Worked trials on an antibody against an FHA domain-containing protein

The target is an FHA domain-containing protein from Corynebacterium, and the sequence shown may be one domain of it.

Target sequence: MQRELHLISPAGNSIIVRPGQQLVAGRDGDFPLAPEDASMHRHFLRFWQQEDNWMVSNVGSFLAAELSSPRSRTNGPIRLVPQSTAAIPEGTSMLCFTTPSGSYELTVTRSQP

The starting binder is an antibody Fv, with its heavy and light chains each numbered sequentially from their first residue: VH: QVQLLESGAELARPGASVKLSCKASGYTFTDTYMQWVRQRPGQGLEWIGAIRLRTGVIRYSQKFKGKATLTADTSSSTASMQLSSLASEDSAVYYCARDNLIVDYWGQGTSVTVSS VL: DIQMTQSPSSLSASLGGKVTITCKANQDIRRELAWYQHKPGKGPRLLIYYASNLHSGISSRFSGSGSGRDYSFSISNLEPEDAATYYCLQESNYPLTFGGGTKLEIK

Predicted structure:
């Protein structure tokens, strides 16, 4: 029943977050996102597990992200504003975000048992 | 309850090294950074550096590069800072502080006195 | 490096009164600023994070505000226990930097 989360950064780097772990992504933290972009928060997105669900929280102060899943027919993108949290759907989702310096895409995959 | 217990006061001679420790309890050690800060007598707070405890990635203040060495032992939930080539200017109180996205809990401080 | 200018360096106030302390950054820190109380012999205590959020267990007599480069911290209804040195800390970028501190005396 324990399922891991697979992240692929805009630069193509990959990391696995295992059940019970959390991971902080940003210019700093555990997983670099746009590390050369001064407009990226030091801590931007936190990935963590609530019971059997994987959650993403925006822990930044200013930037927003959009969570979308190509497989979801009935849902539009979820806007993840500062200090908000969303559940990550099963399968592959995209987290898109824009800074004054550029646009970026993070791939998030919830693996099946 | 989050606790950071720092090692006891140090008295050292110029040129020596000391190793300060900070033992954490009440939370998941590797989900955080450990921050290190000093306060010289009559002065304000001064950032020394940080270690990301999951990855071991370290950042130093430029002033403390070569002076401070940060390490951690995840099996004992202990972060350490070694200060080398001690001089009188290194006499201060040294704090560890937990950074769980914000710097929220601090140790009680370790006094280091460098005298000949 | 981000530089924090904290004012005033010291002040004295009466019981029951109100004080305000400011920190100004030399660049936008996007409200990534904390306020700490520091008493001799103890570690600093977090009061306010993200410029305005009250930390768990902290009295609502403490408050913070600001954005961009300009931030304020206030203590209302002053009590004797409020005598301490107060610091701001910016957490927006490395190196992390503190304001110079404000020593508050209660008359």
């Amino acid at each position: 029943m324990q399922r891991e989360l697979h992240l692929i950064s805009p630069a193509g780097n990959s990391i696995i977050v295992r059940p019970g772990q959390q991971l902080v992504a940003g210019r700093d933290g555990d997983f670099p996102l746009a590390p050369e972009d001064a407009s990226m928060h030091r801590h931007f997105l936190r990935f963590w597990q609530q019971e059997d669900n994987w959650m993403v929280s925006n822990v930044g102060s200013f930037l927003a992200a959009e969570l979308s899943s190509p497989r979801s027919r009935t849902n539009g993108p979820i806007r993840l504003v500062p200090q908000s949290t969303a559940a990550i759907p099963e399968g592959t989702s995209m987290l898109c975000f824009t800074t004054p310096s550029g646009s970026y895409e993070l791939t998030v995959t919830r693996s099946q048992p | 309850q989050v606790q950071l217990l720092e090692s006891g006061a140090e008295l050292a001679r110029p040129g020596a090294s000391v190793k300060l420790s900070c033992k954490a309890s009440g939370y998941t050690f590797t989900d955080t950074y450990m921050q290190w800060v000093r306060q010289r007598p009559g002065q304000g707070l001064e950032w020394i550096g940080a270690i990301r405890l999951r990855t071991g990635v370290i950042r130093y203040s430029q002033k403390f590069k070569g002076k401070a060495t940060l390490t951690a032992d995840t099996s004992s939930s202990t972060a350490s800072m070694q200060l080398s080539s001690l001089a009188s200017e290194d006499s201060a109180v040294y704090y560890c502080a937990r950074d769980n996205l914000i710097v929220d809990y601090w140790g009680q401080g370790t006094s280091v006195t460098v005298s000949s | 490096d981000i530089q924090m200018t904290q004012s005033p360096s010291s002040l004295s106030a009466s019981l029951g009164g109100k004080v305000t302390i400011t920190c100004k950054a030399n660049q936008d820190i996007r409200r990534e600023l904390a306020w700490y109380q520091h008493k001799p012999g103890k570690g600093p205590r977090l009061l306010i994070y993200y410029a305005s959020n009250l930390h768990s267990g902290i009295s609502s007599r403490f408050s913070g505000s600001g954005s961009g480069r300009d931030y304020s911290f206030s203590i209302s209804n002053l009590e004797p226990e409020d005598a301490a040195t107060y610091y701001c800390l910016q957490e927006s970028n490395y190196p992390l930097t503190f304001g110079g501190g404000t020593k508050l005396e209660i008359k």

Every structure and outcome below is computed by a prediction model; none has been checked at the bench.

Q: Trial 1 makes the replacement L101F in the heavy chain. L101 sits in CDR-H3, where its side chain rests against the target's V24, H43 and V59. Can a larger, aromatic side chain take over that nonpolar role?

A: This replacement is predicted to be strongly damaging, so the starting design remains the current lead. The model finds no placement of F101 on the target that it trusts, so there are no new contacts to read. A likely reason is size: the ring may be too bulky for the space leucine fills.

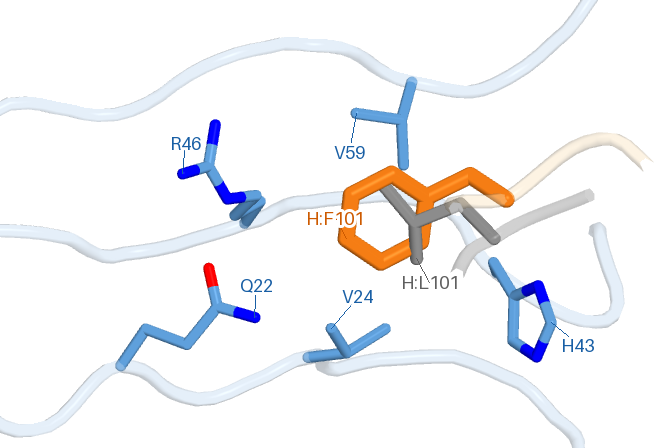
Heavy L101F, with the old side chain gray, the new one orange and the target's Q22, V24, H43, R46 and V59 blue. Here and below, any dashes link polar atoms that lie close in one sampled model; a bond that most other predictions lack is treated as absent in the text.

Q: Trial 2 makes the replacement L96F in the light chain. L96 lies in CDR-L3 and makes only glancing contact with the target's R42. What does an aromatic ring do here?

A: The new design is predicted to bind more tightly, and it becomes the current lead, carrying light F96. F96 now lies against R42. The gain probably comes from the larger aromatic surface offered to the arginine, although contacts also shift elsewhere: light E32 loses its hydrogen bond to S61, for instance, while heavy Y33 gains contact with R42.

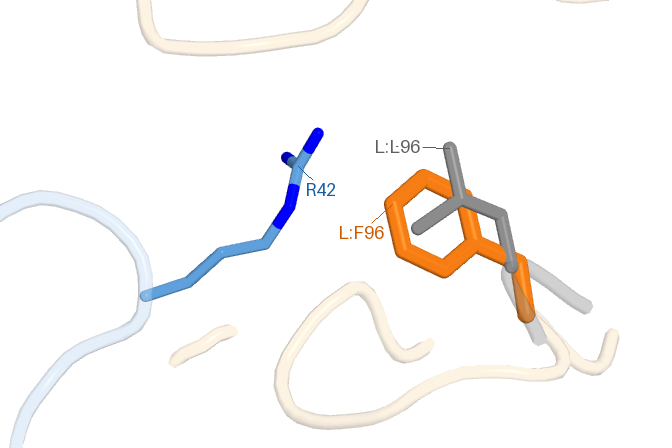
Light L96F beside the target's R42.

Q: Trial 3 makes the replacement E32N in the light chain. In the current lead, E32 in CDR-L1 hydrogen-bonds to the target's H41 and to the backbone of R42, and it also packs against H41. Is a shorter, uncharged polar side chain enough?

A: No: it is computed to be highly unfavorable, and E32 stays. N32 only brushes S61, and the contacts with H41 and R42 are gone. Asparagine is shorter than glutamate and lacks its negative charge, which may be why it cannot stand in. Heavy Y33 and light Y50 lose some packing too.

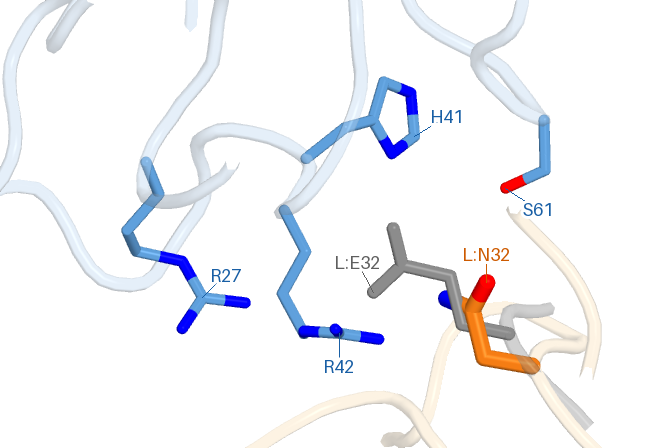
Light E32N, drawn with the target's R27, H41, R42 and S61.

Q: Trial 4 makes the replacement R52N in the heavy chain. R52, in CDR-H2, forms a salt bridge with the target's D30. What happens when the positive charge is replaced by a neutral amide?

A: The predicted effect is strongly negative, and the current lead is unchanged. With N52 the model no longer settles on a convincing arrangement of the complex. The plainest inference is electrostatic, since a neutral side chain cannot form a salt bridge with the acidic D30.

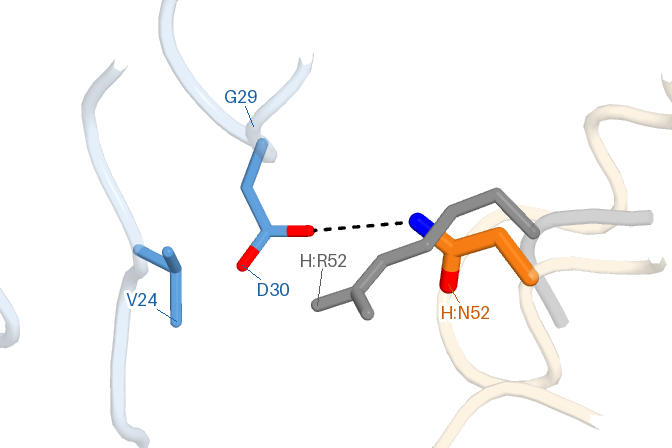
Heavy R52N, drawn with the target's V24, G29 and D30.

Q: Trial 5 makes the replacement L101W in the heavy chain. In the current lead, L101 packs against the target's V24, H43 and V59, and its backbone hydrogen-bonds to H43. Does a still larger aromatic side chain find a place?

A: W101 is a far poorer predicted binder than L101, so leucine is kept. The backbone hydrogen bond to H43 survives, and the indole packs on H43, R46 and V59, but contact with V24 is lost. Heavy Y33 and R54 also give up packing nearby. Excess bulk is again the likely problem, as the side chain itself is hardly short of contacts.

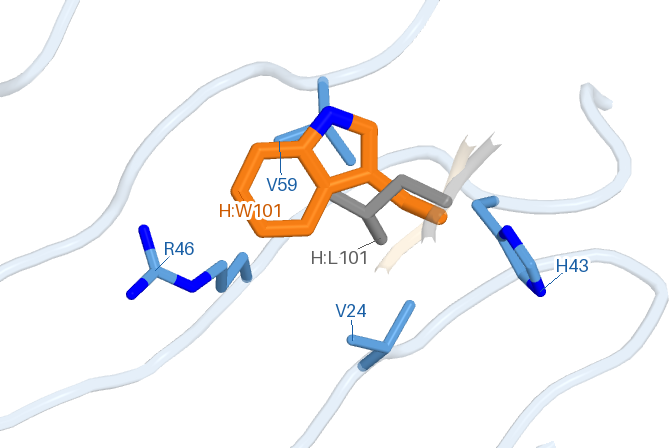
Heavy L101W, drawn with the target's V24, H43, R46 and V59.

Q: Trial 6 makes the replacement Y33W in the heavy chain. Y33, in CDR-H1, hydrogen-bonds to the target's D28 and H43 and to the backbone of G29, and it packs on D28, R42 and H43. Will a bigger aromatic ring do the same work?

A: With W33 the antibody is predicted to bind more weakly, and the current lead stands. Tryptophan makes only slight contact with D28 and H43, and none of tyrosine's hydrogen bonds remains. The larger, less polar side chain probably suits this polar, charged patch poorly.

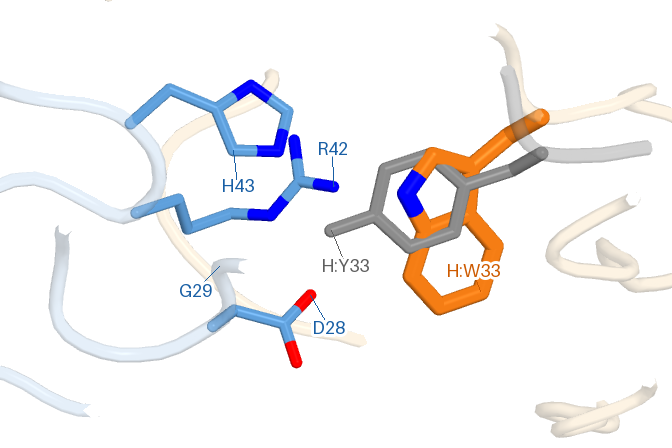
Heavy Y33W, drawn with the target's D28, G29, R42 and H43.

Q: Trial 7 makes the replacement R54L in the heavy chain. R54, in CDR-H2, packs on the target's D30 and forms a salt bridge with it. Can a nonpolar side chain substitute?

A: It is predicted to be severely damaging, and R54 is retained. The model offers no dependable position for L54 against the target. Leucine can neither pair with nor hydrogen-bond to an acid, which is a reasonable explanation for the loss.

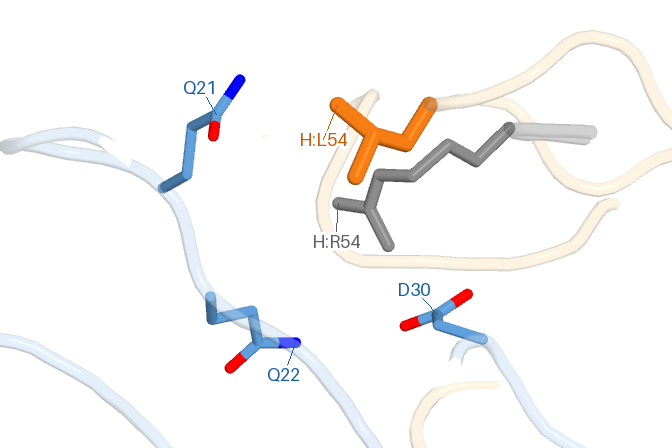
Heavy R54L, drawn with the target's Q21, Q22 and D30.

Q: Trial 8 makes the replacement D99E in the heavy chain. D99, in CDR-H3, forms a salt bridge with the target's R42. The charge stays the same while the side chain grows longer. Does length matter?

A: Considerably: the replacement is computed to be highly favorable. The current lead now carries heavy E99 as well as light F96. E99 keeps the salt bridge with R42 and also packs on H43, so the likely advantage is extra reach at no cost in charge. Around it, heavy D31 gains a hydrogen bond to Q22, and heavy Y33 gains one to R42.

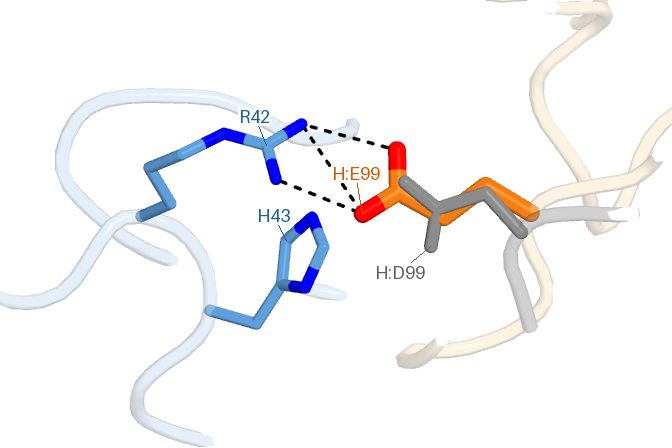
Heavy D99E, drawn with the target's R42 and H43.

Q: Trial 9 makes the replacement S92D in the light chain. S92, in CDR-L3, meets the target's R27 through a hydrogen bond from its own backbone. Does an acidic side chain near this arginine add anything?

A: The replacement is predicted to be tolerated, with no real change, so the current lead keeps S92. D92 makes the same backbone hydrogen bond, and its side chain shows no new contact with R27. That bond does not depend on the side chain, which fits the even result. Light E32 loses its hydrogen bond to H41 here without a visible penalty.

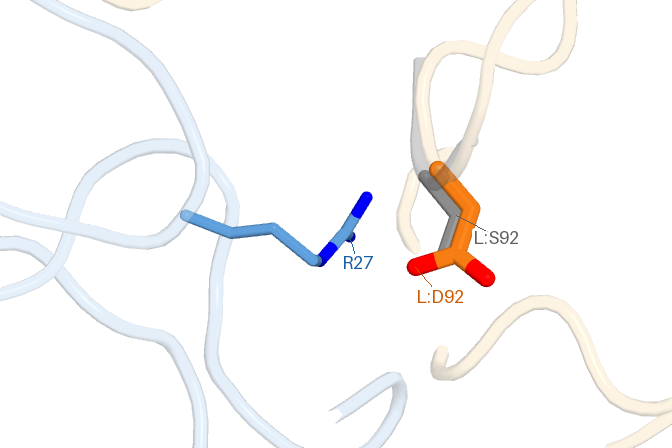
Light S92D, drawn with the target's R27.

Q: Trial 10 makes the replacement Y33V in the heavy chain. In the current lead, Y33 hydrogen-bonds to the target's D28, R42 and H43 and to the backbone of G29, and packs on D28 and H43. What if a small nonpolar side chain takes its place?

A: Predicted binding is about level with the current lead, which is left as it is. V33 makes no lasting contact with the target, yet the design holds up. Heavy R52 gains a hydrogen bond to the backbone of D28 and packing on D30, which may compensate. Set beside Y33W, this suggests that bulk could matter more here than lost contacts, though the two were tried in different leads.

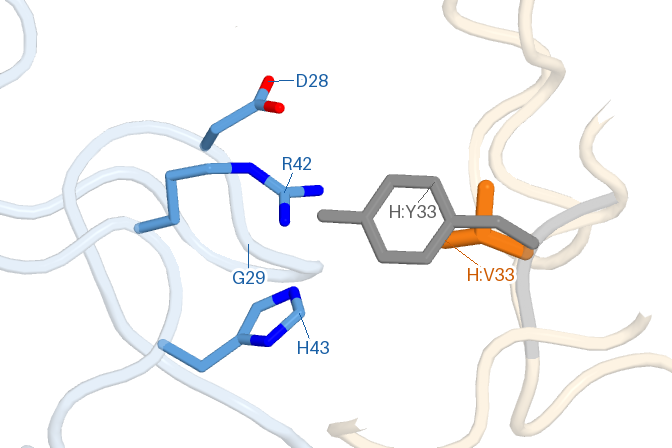
Heavy Y33V, drawn with the target's D28, G29, R42 and H43.

Q: Trial 11 makes the replacement R54S in the heavy chain. R54 now hydrogen-bonds to the backbone of the target's Q22, packs on D30 and forms a salt bridge with D30. Can a small, neutral, polar side chain serve instead?

A: It is a predicted binder of much the same quality, and the current lead keeps R54. S54 gives up the salt bridge but hydrogen-bonds to D30. Retaining a polar link to the acid may be why serine is accepted where leucine was not.

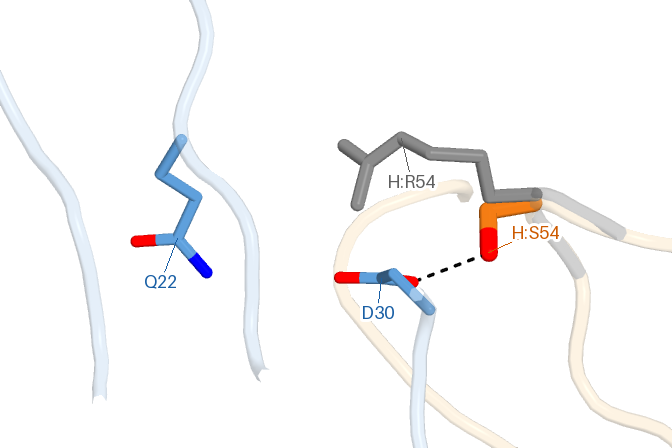
Heavy R54S, drawn with the target's Q22 and D30.

Q: Trial 12 returns to the replacement L101F in the heavy chain, now with light F96 and heavy E99 in place. L101 packs on the target's V24, H43 and V59, and its backbone hydrogen-bonds to H43. Does the new setting change the answer?

A: The predicted effect is strongly negative once more, so L101 remains. This time F101 does have a modelled position, packing on V24, H43, R46 and V59, but the backbone hydrogen bond to H43 is gone. Side-chain contacts alone do not explain the result. Size remains the likeliest cause, and the hydrogen bonds of heavy D31 to Q22 and Y33 to R42 vanish as well.

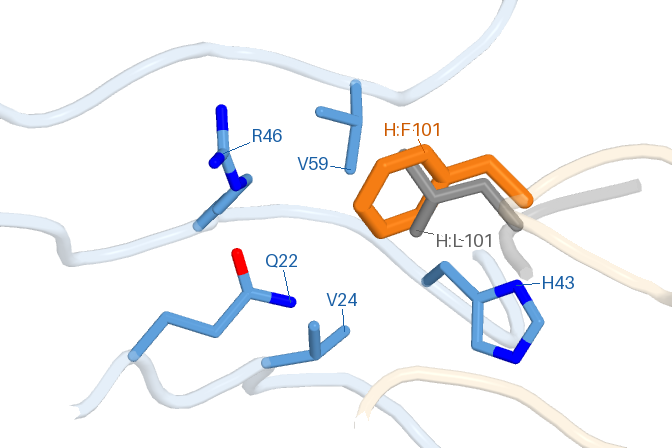
Heavy L101F in the later lead, drawn with the target's Q22, V24, H43, R46 and V59.

Q: Trial 13 makes the replacement E99Y in the heavy chain. E99 forms a salt bridge with the target's R42 and packs on H43. Could an aromatic side chain hold this spot without a charge?

A: Y99 is predicted to bind far more weakly, and E99 is kept. The model gives no reliable placement for it. Tyrosine lacks the negative charge that pairs with R42, and this is the probable reason.

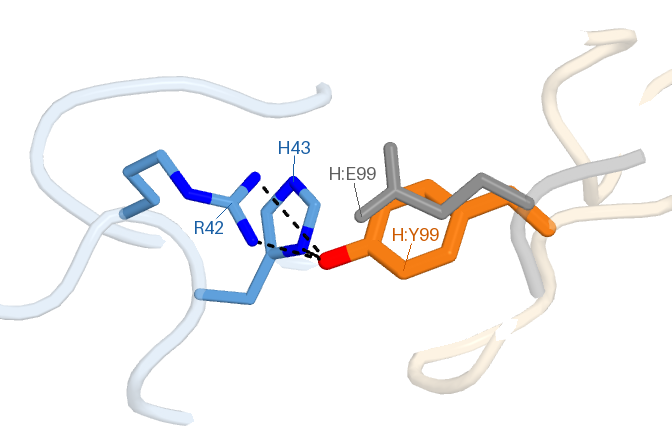
Heavy E99Y, drawn with the target's R42 and H43.

Q: Trial 14 makes the replacement D31P in the heavy chain. D31, in CDR-H1, hydrogen-bonds to the target's Q22 and packs on it. What does a nonpolar proline do there?

A: It is computed to be unfavorable, and the current lead keeps D31. P31 has only slight contact with Q22, and its side chain cannot hydrogen-bond. Lost polarity may contribute, but Y33V and R54S also lost the D31 bond to Q22 and came out even, so that bond alone does not account for the drop.

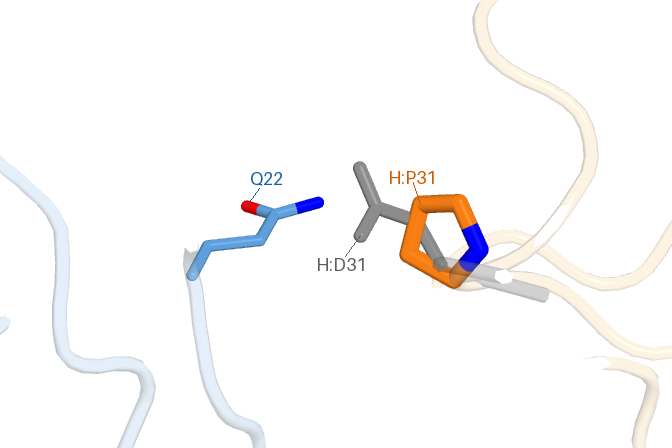
Heavy D31P, drawn with the target's Q22.

Q: Trial 15 makes the replacement R54Y in the heavy chain. R54 hydrogen-bonds to the backbone of the target's Q22, and both packs on and forms a salt bridge with D30. Is a large aromatic side chain with a polar group acceptable?

A: The design is a much poorer predicted binder, and R54 stays. Y54 still packs on D30 but has neither the salt bridge nor a hydrogen bond to it. Unlike serine, it keeps no polar link to the acid, and its bulk may add to the trouble.

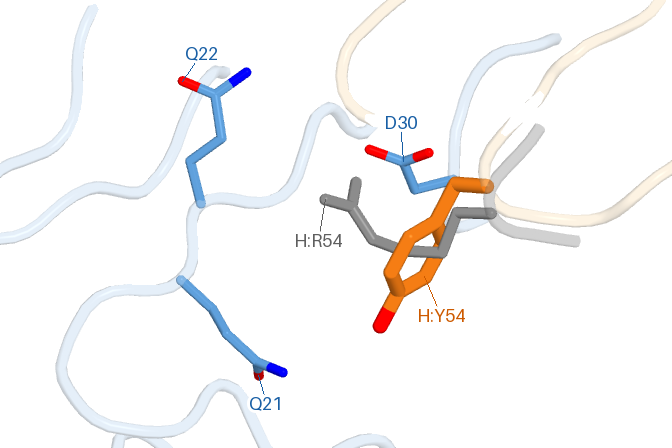
Heavy R54Y, drawn with the target's Q21, Q22 and D30.

The overall best is the current lead after the last trial: the starting antibody with light L96F and heavy D99E, predicted to bind far more tightly than the start.

Final binder sequence: VH: QVQLLESGAELARPGASVKLSCKASGYTFTDTYMQWVRQRPGQGLEWIGAIRLRTGVIRYSQKFKGKATLTADTSSSTASMQLSSLASEDSAVYYCARENLIVDYWGQGTSVTVSS VL: DIQMTQSPSSLSASLGGKVTITCKANQDIRRELAWYQHKPGKGPRLLIYYASNLHSGISSRFSGSGSGRDYSFSISNLEPEDAATYYCLQESNYPFTFGGGTKLEIK

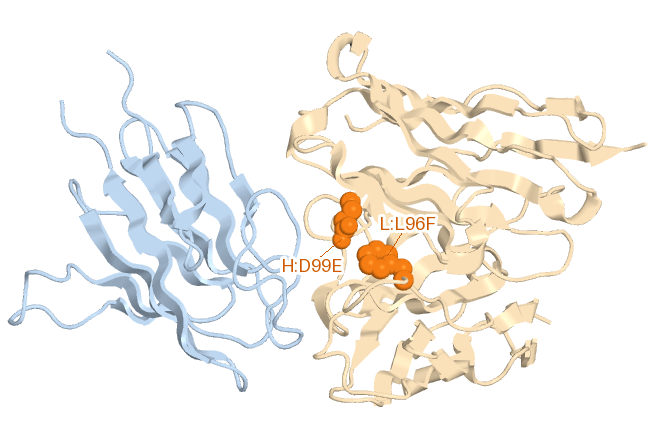
The whole final complex, with the target pale blue, the binder pale orange and the side chains that differ from the start shown as orange spheres.

What does this target want from a binder? The predictions favor charges that answer its own. At the target's R42, heavy position 99 needs an acid, and glutamate is predicted to beat aspartate, while tyrosine fails. Light F96 adds an aromatic surface against the same arginine. At the target's D30, heavy R52 should stay positive as far as its one trial shows. Heavy position 54 accepts arginine or serine, but leucine and tyrosine are best avoided.

Heavy position 101 calls for leucine: phenylalanine and tryptophan both do badly in the predictions, even when they touch much of the same surface. Light E32 is worth keeping over asparagine, although its bond to H41 does not seem decisive by itself. Heavy D31 is preferred to proline, for reasons only partly clear.

Two positions look more forgiving. Heavy position 33 takes tyrosine or valine but not, it seems, tryptophan, and light position 92 takes serine or aspartate, since its contact runs through the backbone. Heavy R59 and light N93 and Y94 also touch the target in the final model, but no trial tests them, so their importance remains open.